# Side-chain changes in a nanobody against an Rhs family protein

The starting design was a nanobody of 116 residues, modelled against an Rhs family protein from Gammaproteobacteria, of which the sequence here may be a single domain. All structures and effects on binding described below were inferred by computation, and none was observed in an experiment.

Target sequence: MVSGANGGSRALQVLPEFTNGRKAFEHYAKHSKGVVLGKKGNVKAKPGGADVPEFASYDAYVGAASSFWSPSARKGILEGTRADGSILRFEPSTGYFGVMRNGKISTFFRPDGDGLKYFKDQL

Starting nanobody: QLQLVESGGGLVQAGGSLRLSCTASGSTEFMGWFRQGPGKEREFVAVIFVAFVKAYYVDSVKGRFTISRDNAKNTLYLQMNSLKSEDTAVYYCAAKAPDGPEMLYWGKGTRVTVSS

Numbering runs sequentially along each chain and follows no antibody scheme.

The nanobody sat against the target helix bearing Gly21, Arg22 and Phe25, using its framework as well as its three variable loops, the CDRs. Binder residues Phe30, Phe44, Val47 and Phe49 gathered around target Phe25. On one side, binder Tyr56 met the target strands carrying Leu37 and Val43. On the other, the end of CDR3 lay against target Tyr58 and Asp59, in another helix.

Each mutant was made from and compared with the current lead, initially the starting design.

## 1. Phe30 to Ile

Changing Phe30 to Ile in CDR1 lowered predicted affinity. The ring had rested against target Gly21, Phe25 and Tyr58, spanning two helices. Isoleucine is also hydrophobic, but is shorter and probably could not cover the same surface. The mutant could not be placed reliably on the target, so its contacts remained unknown.

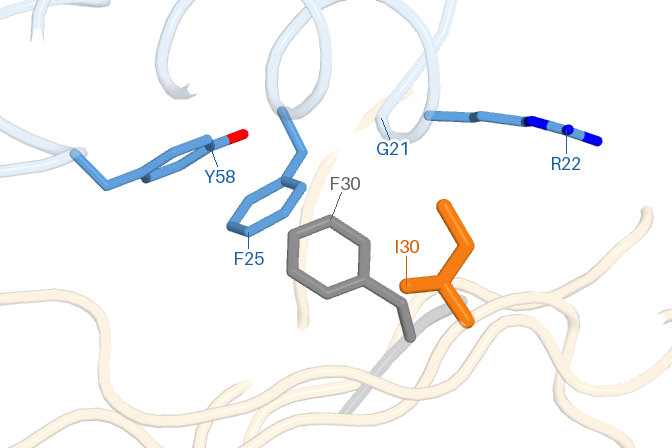
Phe30 to Ile, with the old side chain in gray, the new one in orange, and target Gly21, Arg22, Phe25 and Tyr58 in blue. Throughout, dashed lines are the polar contacts of just the one model drawn; only those that persist from model to model count as bonds in the text.

## 2. Glu29 to His

The neighbouring change, Glu29 to His, ranked worse. Glutamate had touched target Gly21 and hydrogen-bonded to its backbone. No dependable arrangement emerged for the mutant, but a histidine ring may have been a poor substitute for a carboxylate on a flexible arm.

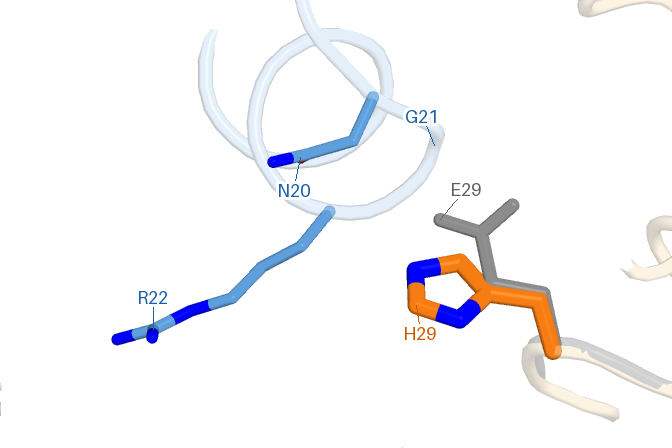
Glu29 to His, beside target Asn20, Gly21 and Arg22.

## 3. Phe49 to Pro

Computed binding went down sharply when Phe49, in CDR2, was changed to Pro. Phenylalanine had lain against target Arg22 and Phe25, whereas the mutant's position was uncertain. Proline removes the aromatic surface and also constrains the backbone, and either effect could have contributed.

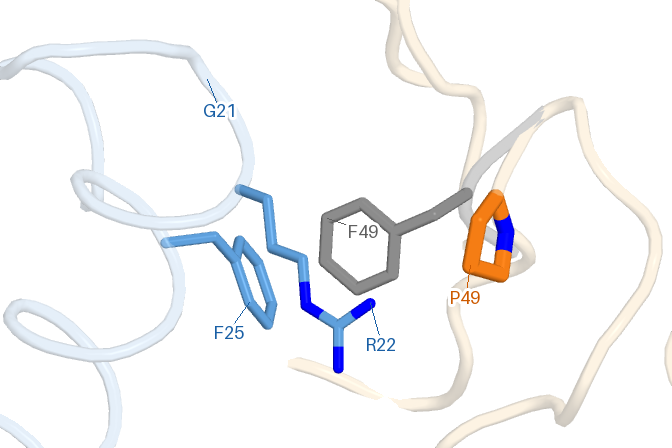
Phe49 to Pro, overlaid on the earlier design's pose, with target Gly21, Arg22 and Phe25.

## 4. Val47 to Met

With Val47 changed to Met at the base of CDR2, the nanobody was less likely to bind, by the model. Valine had formed part of the hydrophobic cluster around target Phe25. The longer methionine may have crowded that ring, although there was no trustworthy structure of the complex to confirm this.

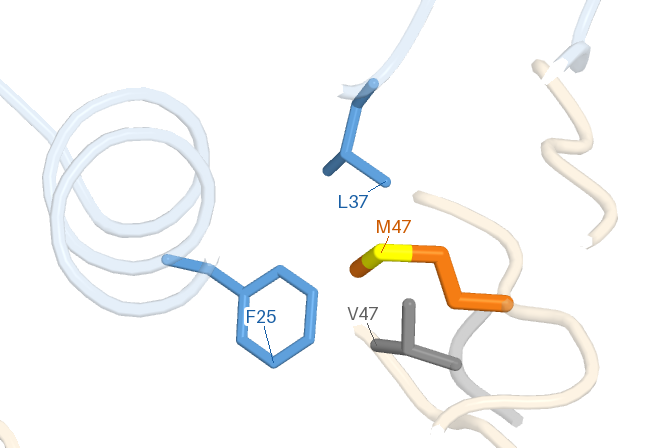
Val47 to Met, near target Phe25 and Leu37.

## 5. Phe52 to Leu

Changing Phe52 to Leu in CDR2 left predicted affinity about the same. Leucine leaned on target Arg22 as phenylalanine had, and binder Phe49 picked up a contact with target Leu37. An aromatic ring therefore seemed unnecessary at position 52. The starting design remained the current lead.

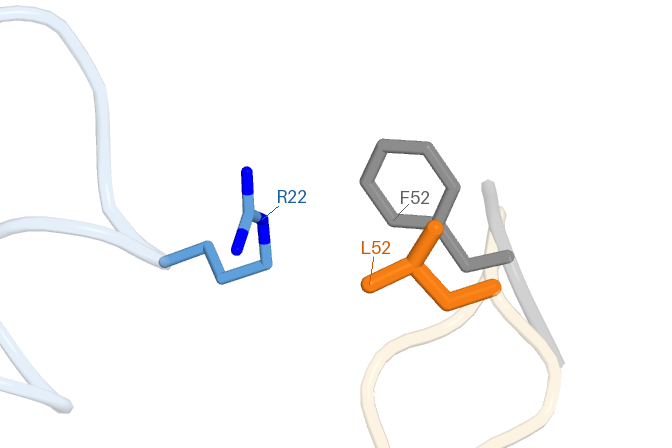
Phe52 to Leu, next to target Arg22.

## 6. Glu102 to Tyr

The CDR3 mutant Glu102 to Tyr ranked about level with the current lead and was not kept. Glu102 had hydrogen-bonded to the backbone of target Gly21 and, through its own backbone, to target Glu17, but lying against Glu17 put like charges close together. Tyrosine touched target Glu17, Val62, Gly63 and Ser66 and made neither bond. The new packing and relief from repulsion may have roughly offset the lost bonds.

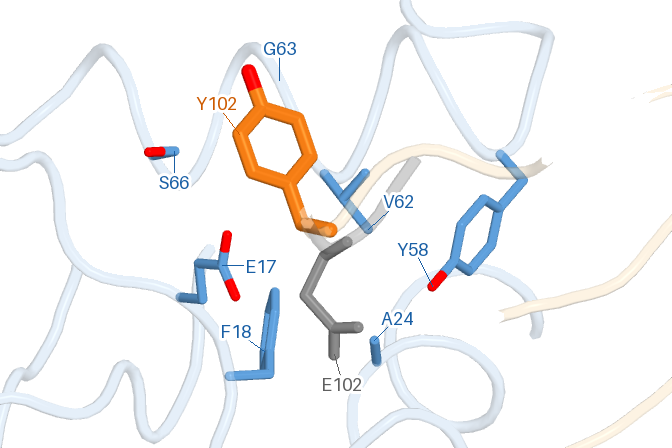
Glu102 to Tyr, among target residues including Glu17, Val62, Gly63 and Ser66.

## 7. Leu104 to Ile

Leu104 to Ile, near the end of CDR3, ranked far worse. Leucine had set its side chain against target Tyr58 while its backbone hydrogen-bonded to target Asp59. The model found no convincing fit for the mutant. Isoleucine has the same atoms but branches closer to the backbone, which suggested that shape mattered greatly here.

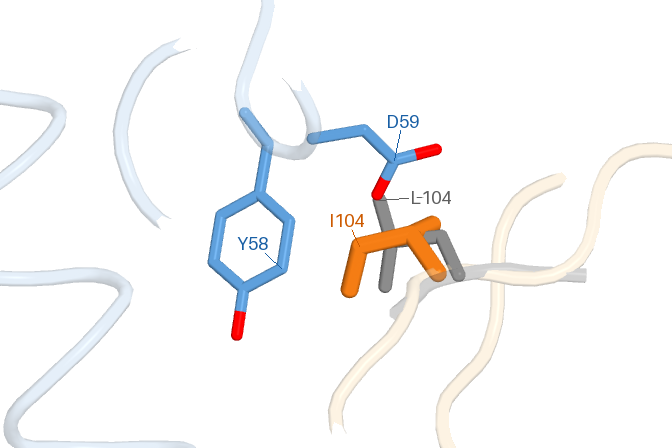
Leu104 to Ile, superimposed on the earlier design's pose, with target Tyr58 and Asp59.

## 8. Glu102 to Gly

Changing Glu102 to Gly raised predicted affinity, and this mutant became the current lead. Glycine kept the backbone hydrogen bond to target Glu17, while giving up the packing on that residue and the bond to target Gly21. The likely benefit was removing a negative charge beside Glu17. Tyrosine had removed it too, but had not preserved the backbone bond.

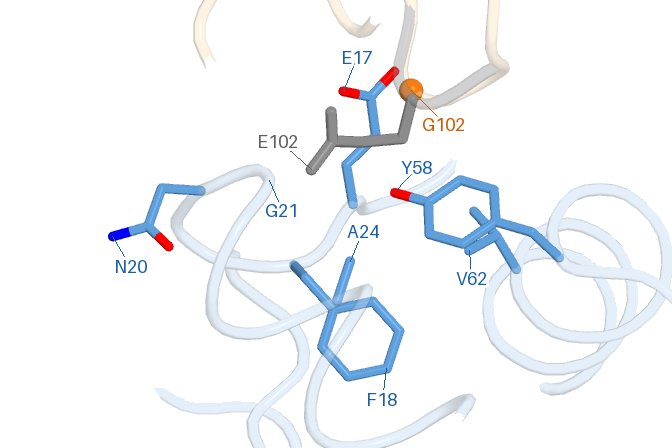
Glu102 to Gly, with nearby target residues including Glu17, Gly21 and Val62.

## 9. Glu29 to Ser

Computed binding went down when Glu29 was changed to Ser. In the current lead, glutamate touched target Asn20 and bonded to the backbone of Gly21, whereas serine made no consistent contact with the target. Serine was probably too short. Together with the histidine result, this suggested that polarity alone was insufficient.

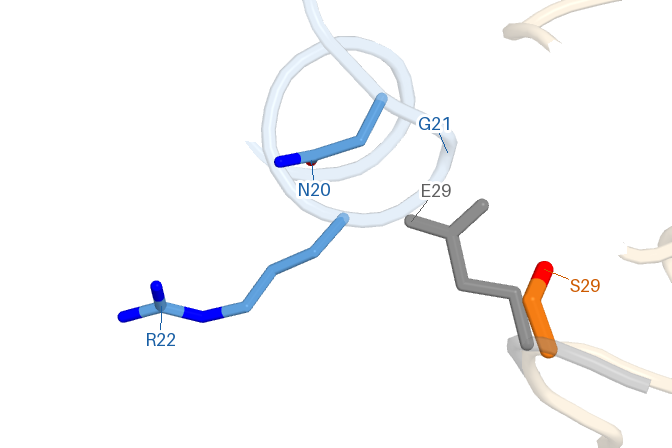
Glu29 to Ser, alongside target Asn20, Gly21 and Arg22.

## 10. Phe30 to Ile

Phe30 to Ile, now made in the design carrying Gly102, ranked far worse. The ring had still been in contact with target Gly21, Phe25 and Tyr58, and its replacement again left the nanobody's placement unresolved. A loss in both backgrounds strengthened the case for a broad, flat side chain here.

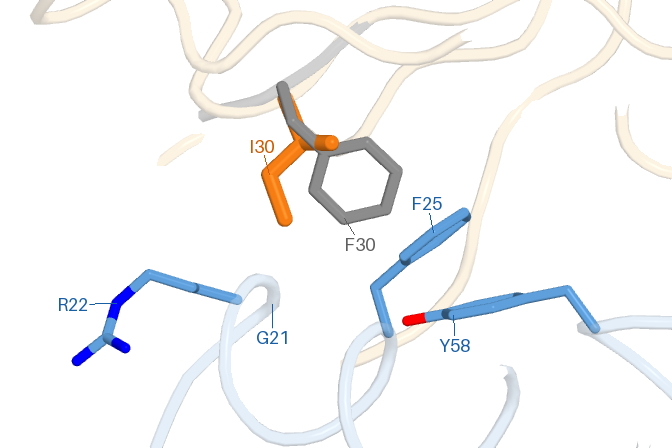
Phe30 to Ile, laid over the earlier design's pose, with target Gly21, Arg22, Phe25 and Tyr58.

## 11. Tyr56 to Leu

Predicted affinity was much lower after Tyr56, just beyond CDR2, was changed to Leu. Tyrosine had covered Leu37, Gly41 and Val43 on the target's strands and hydrogen-bonded to the backbone of Gly38. The mutant gave no reliable complex. Leucine has neither the ring nor the hydroxyl, so this change could not show which mattered more.

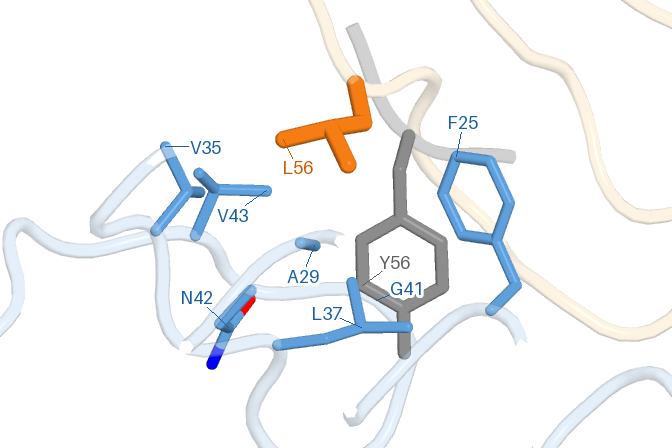
Tyr56 to Leu, facing target residues including Leu37, Gly41 and Val43.

## 12. Leu104 to Val

By the model, changing Leu104 to Val made the nanobody far less likely to bind. Leucine had retained its contacts with target Tyr58 and Asp59, but none could be assigned with confidence to valine. Like isoleucine, valine branches at its first side-chain carbon, which may hinder both reaching Tyr58 and aligning the backbone with Asp59.

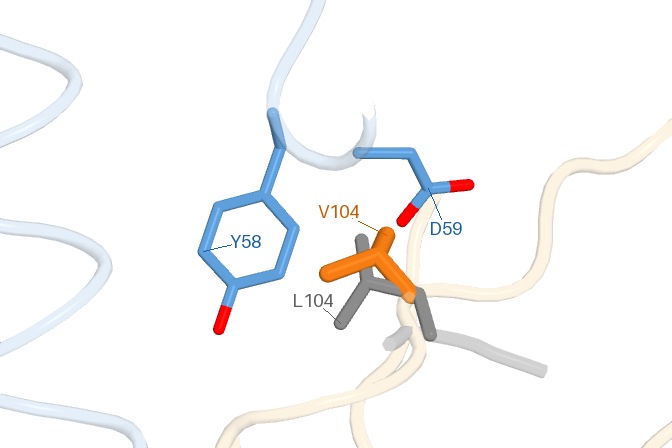
Leu104 to Val, beside target Tyr58 and Asp59.

## 13. Phe52 to Asp

Computed binding went up with Phe52 to Asp, which joined Gly102 in the current lead. Where phenylalanine had simply rested on target Arg22, aspartate formed a salt bridge with it. Since leucine had made little difference, the gain probably came from pairing with the arginine's positive charge rather than from losing the ring.

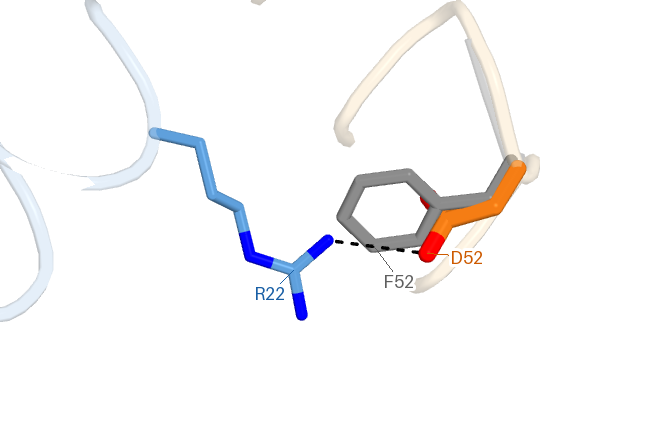
Phe52 to Asp, next to target Arg22.

## 14. Leu104 to Phe

The Leu104 to Phe mutant ranked worse. Phenylalanine preserved the contact with target Tyr58 and the backbone bond to Asp59, and also reached Phe25.

The surrounding interface shifted as well. Binder Phe30 gained target Arg22 but lost Tyr58, and binder Pro101 met target Glu17 and Phe18. Binder Glu29 and Glu41 came away from target Asn20 and Ala56, respectively. The larger ring seemed to fit only by disturbing its neighbours, at a cost the new contacts did not repay.

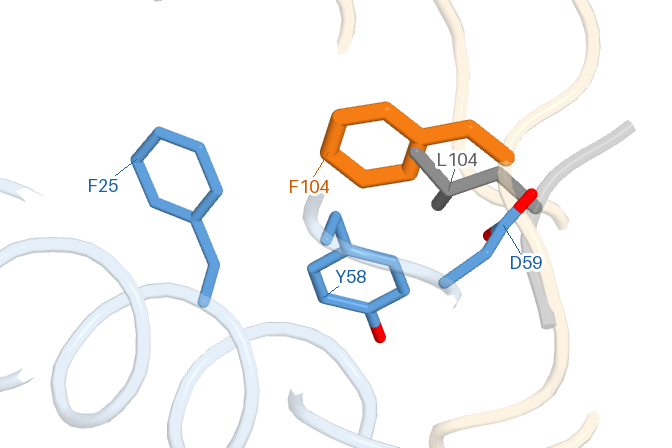
Leu104 to Phe, with target Phe25, Tyr58 and Asp59.

## 15. Val47 to Ala

Changing Val47 to Ala gave a much lower predicted affinity. Valine had supported target Phe25, and the model could not settle on a bound arrangement without it. Alanine probably left a gap beside the ring. With methionine also ranking worse, this position appeared to need a closely matched size.

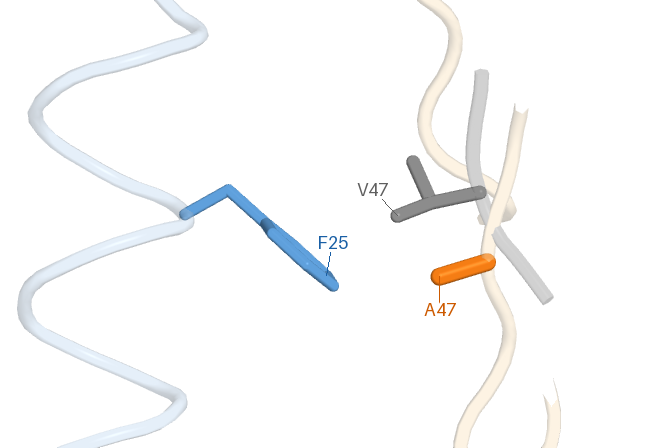
Val47 to Ala, near target Phe25.

## 16. Met103 to Arg

Met103 to Arg, in CDR3, ranked better and was carried forward with Asp52 and Gly102. Both the old and new residues lay against target Asp59, so the contacts did not explain the gain. A positive charge near that aspartate may have helped, but no salt bridge appeared.

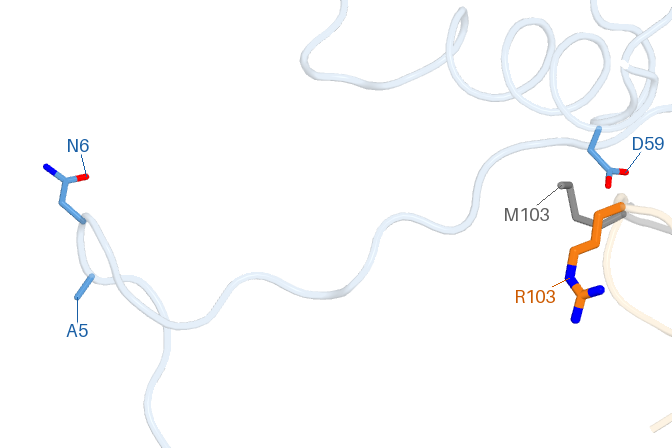
Met103 to Arg, with target Ala5, Asn6 and Asp59.

## 17. Lys96 to Arg

When Lys96, early in CDR3, was changed to Arg, computed binding went down. Lysine had only grazed target Gly21 and Tyr58. Arginine pressed against Gly21, hydrogen-bonded to Tyr58 and formed a salt bridge with target Glu17, while binder Glu29 lost its contact with target Asn20. These mostly attractive additions did not account for the decline, a reminder that a richer set of contacts need not rank better.

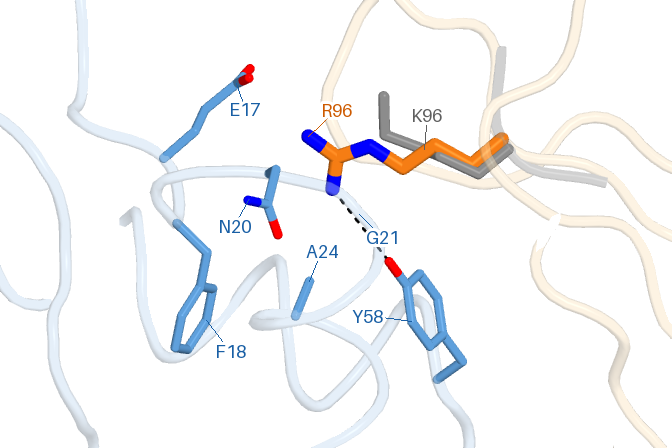
Lys96 to Arg, among target residues including Glu17, Asn20, Gly21 and Tyr58.

## The final design

The best design overall was mutant 16, which combined Glu102 to Gly, Phe52 to Asp and Met103 to Arg.

Final nanobody: QLQLVESGGGLVQAGGSLRLSCTASGSTEFMGWFRQGPGKEREFVAVIFVADVKAYYVDSVKGRFTISRDNAKNTLYLQMNSLKSEDTAVYYCAAKAPDGPGRLYWGKGTRVTVSS

It ranked far better than the start, and its interface was predicted with moderate confidence. The cluster around target Phe25 persisted, and binder Phe34 touched target Tyr28. Binder Lys54 kept a hydrogen bond to the backbone of target Lys39, although it also lay near the like charge of target Arg22.

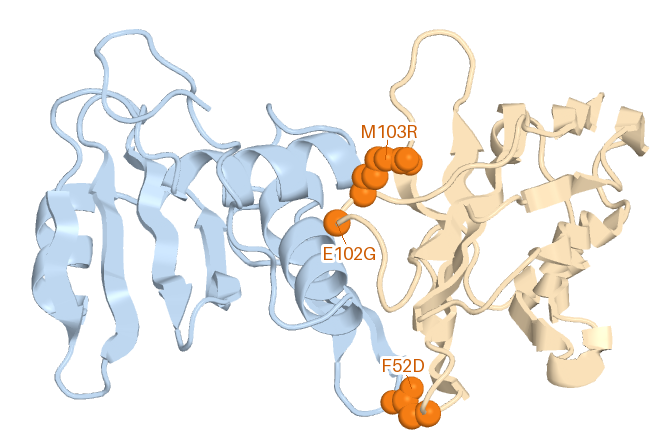
The whole final complex, with the target in pale blue, the binder in pale orange and side chains that differ from the start as orange spheres.

## What this target wants from a binder

The predictions favored a closely fitted hydrophobic centre around target Phe25 and Tyr58, with phenylalanine at binder positions 30 and 49, valine at 47 and leucine at 104. Around it, they favored Tyr56 against the target's strands and Glu29 reaching the backbone of target Gly21.

They also favored respecting the target's charges, with an acidic residue at binder position 52 facing Arg22, glycine at 102 keeping a backbone bond to Glu17 without repelling it, and, for less clear reasons, arginine at 103 beside Asp59.

By the model, the changes to avoid were removing the aromatic rings at binder positions 30, 49 or 56, resizing Val47, putting an early-branching or bulkier side chain at 104, replacing Glu29 with histidine or serine, and exchanging Lys96 for arginine.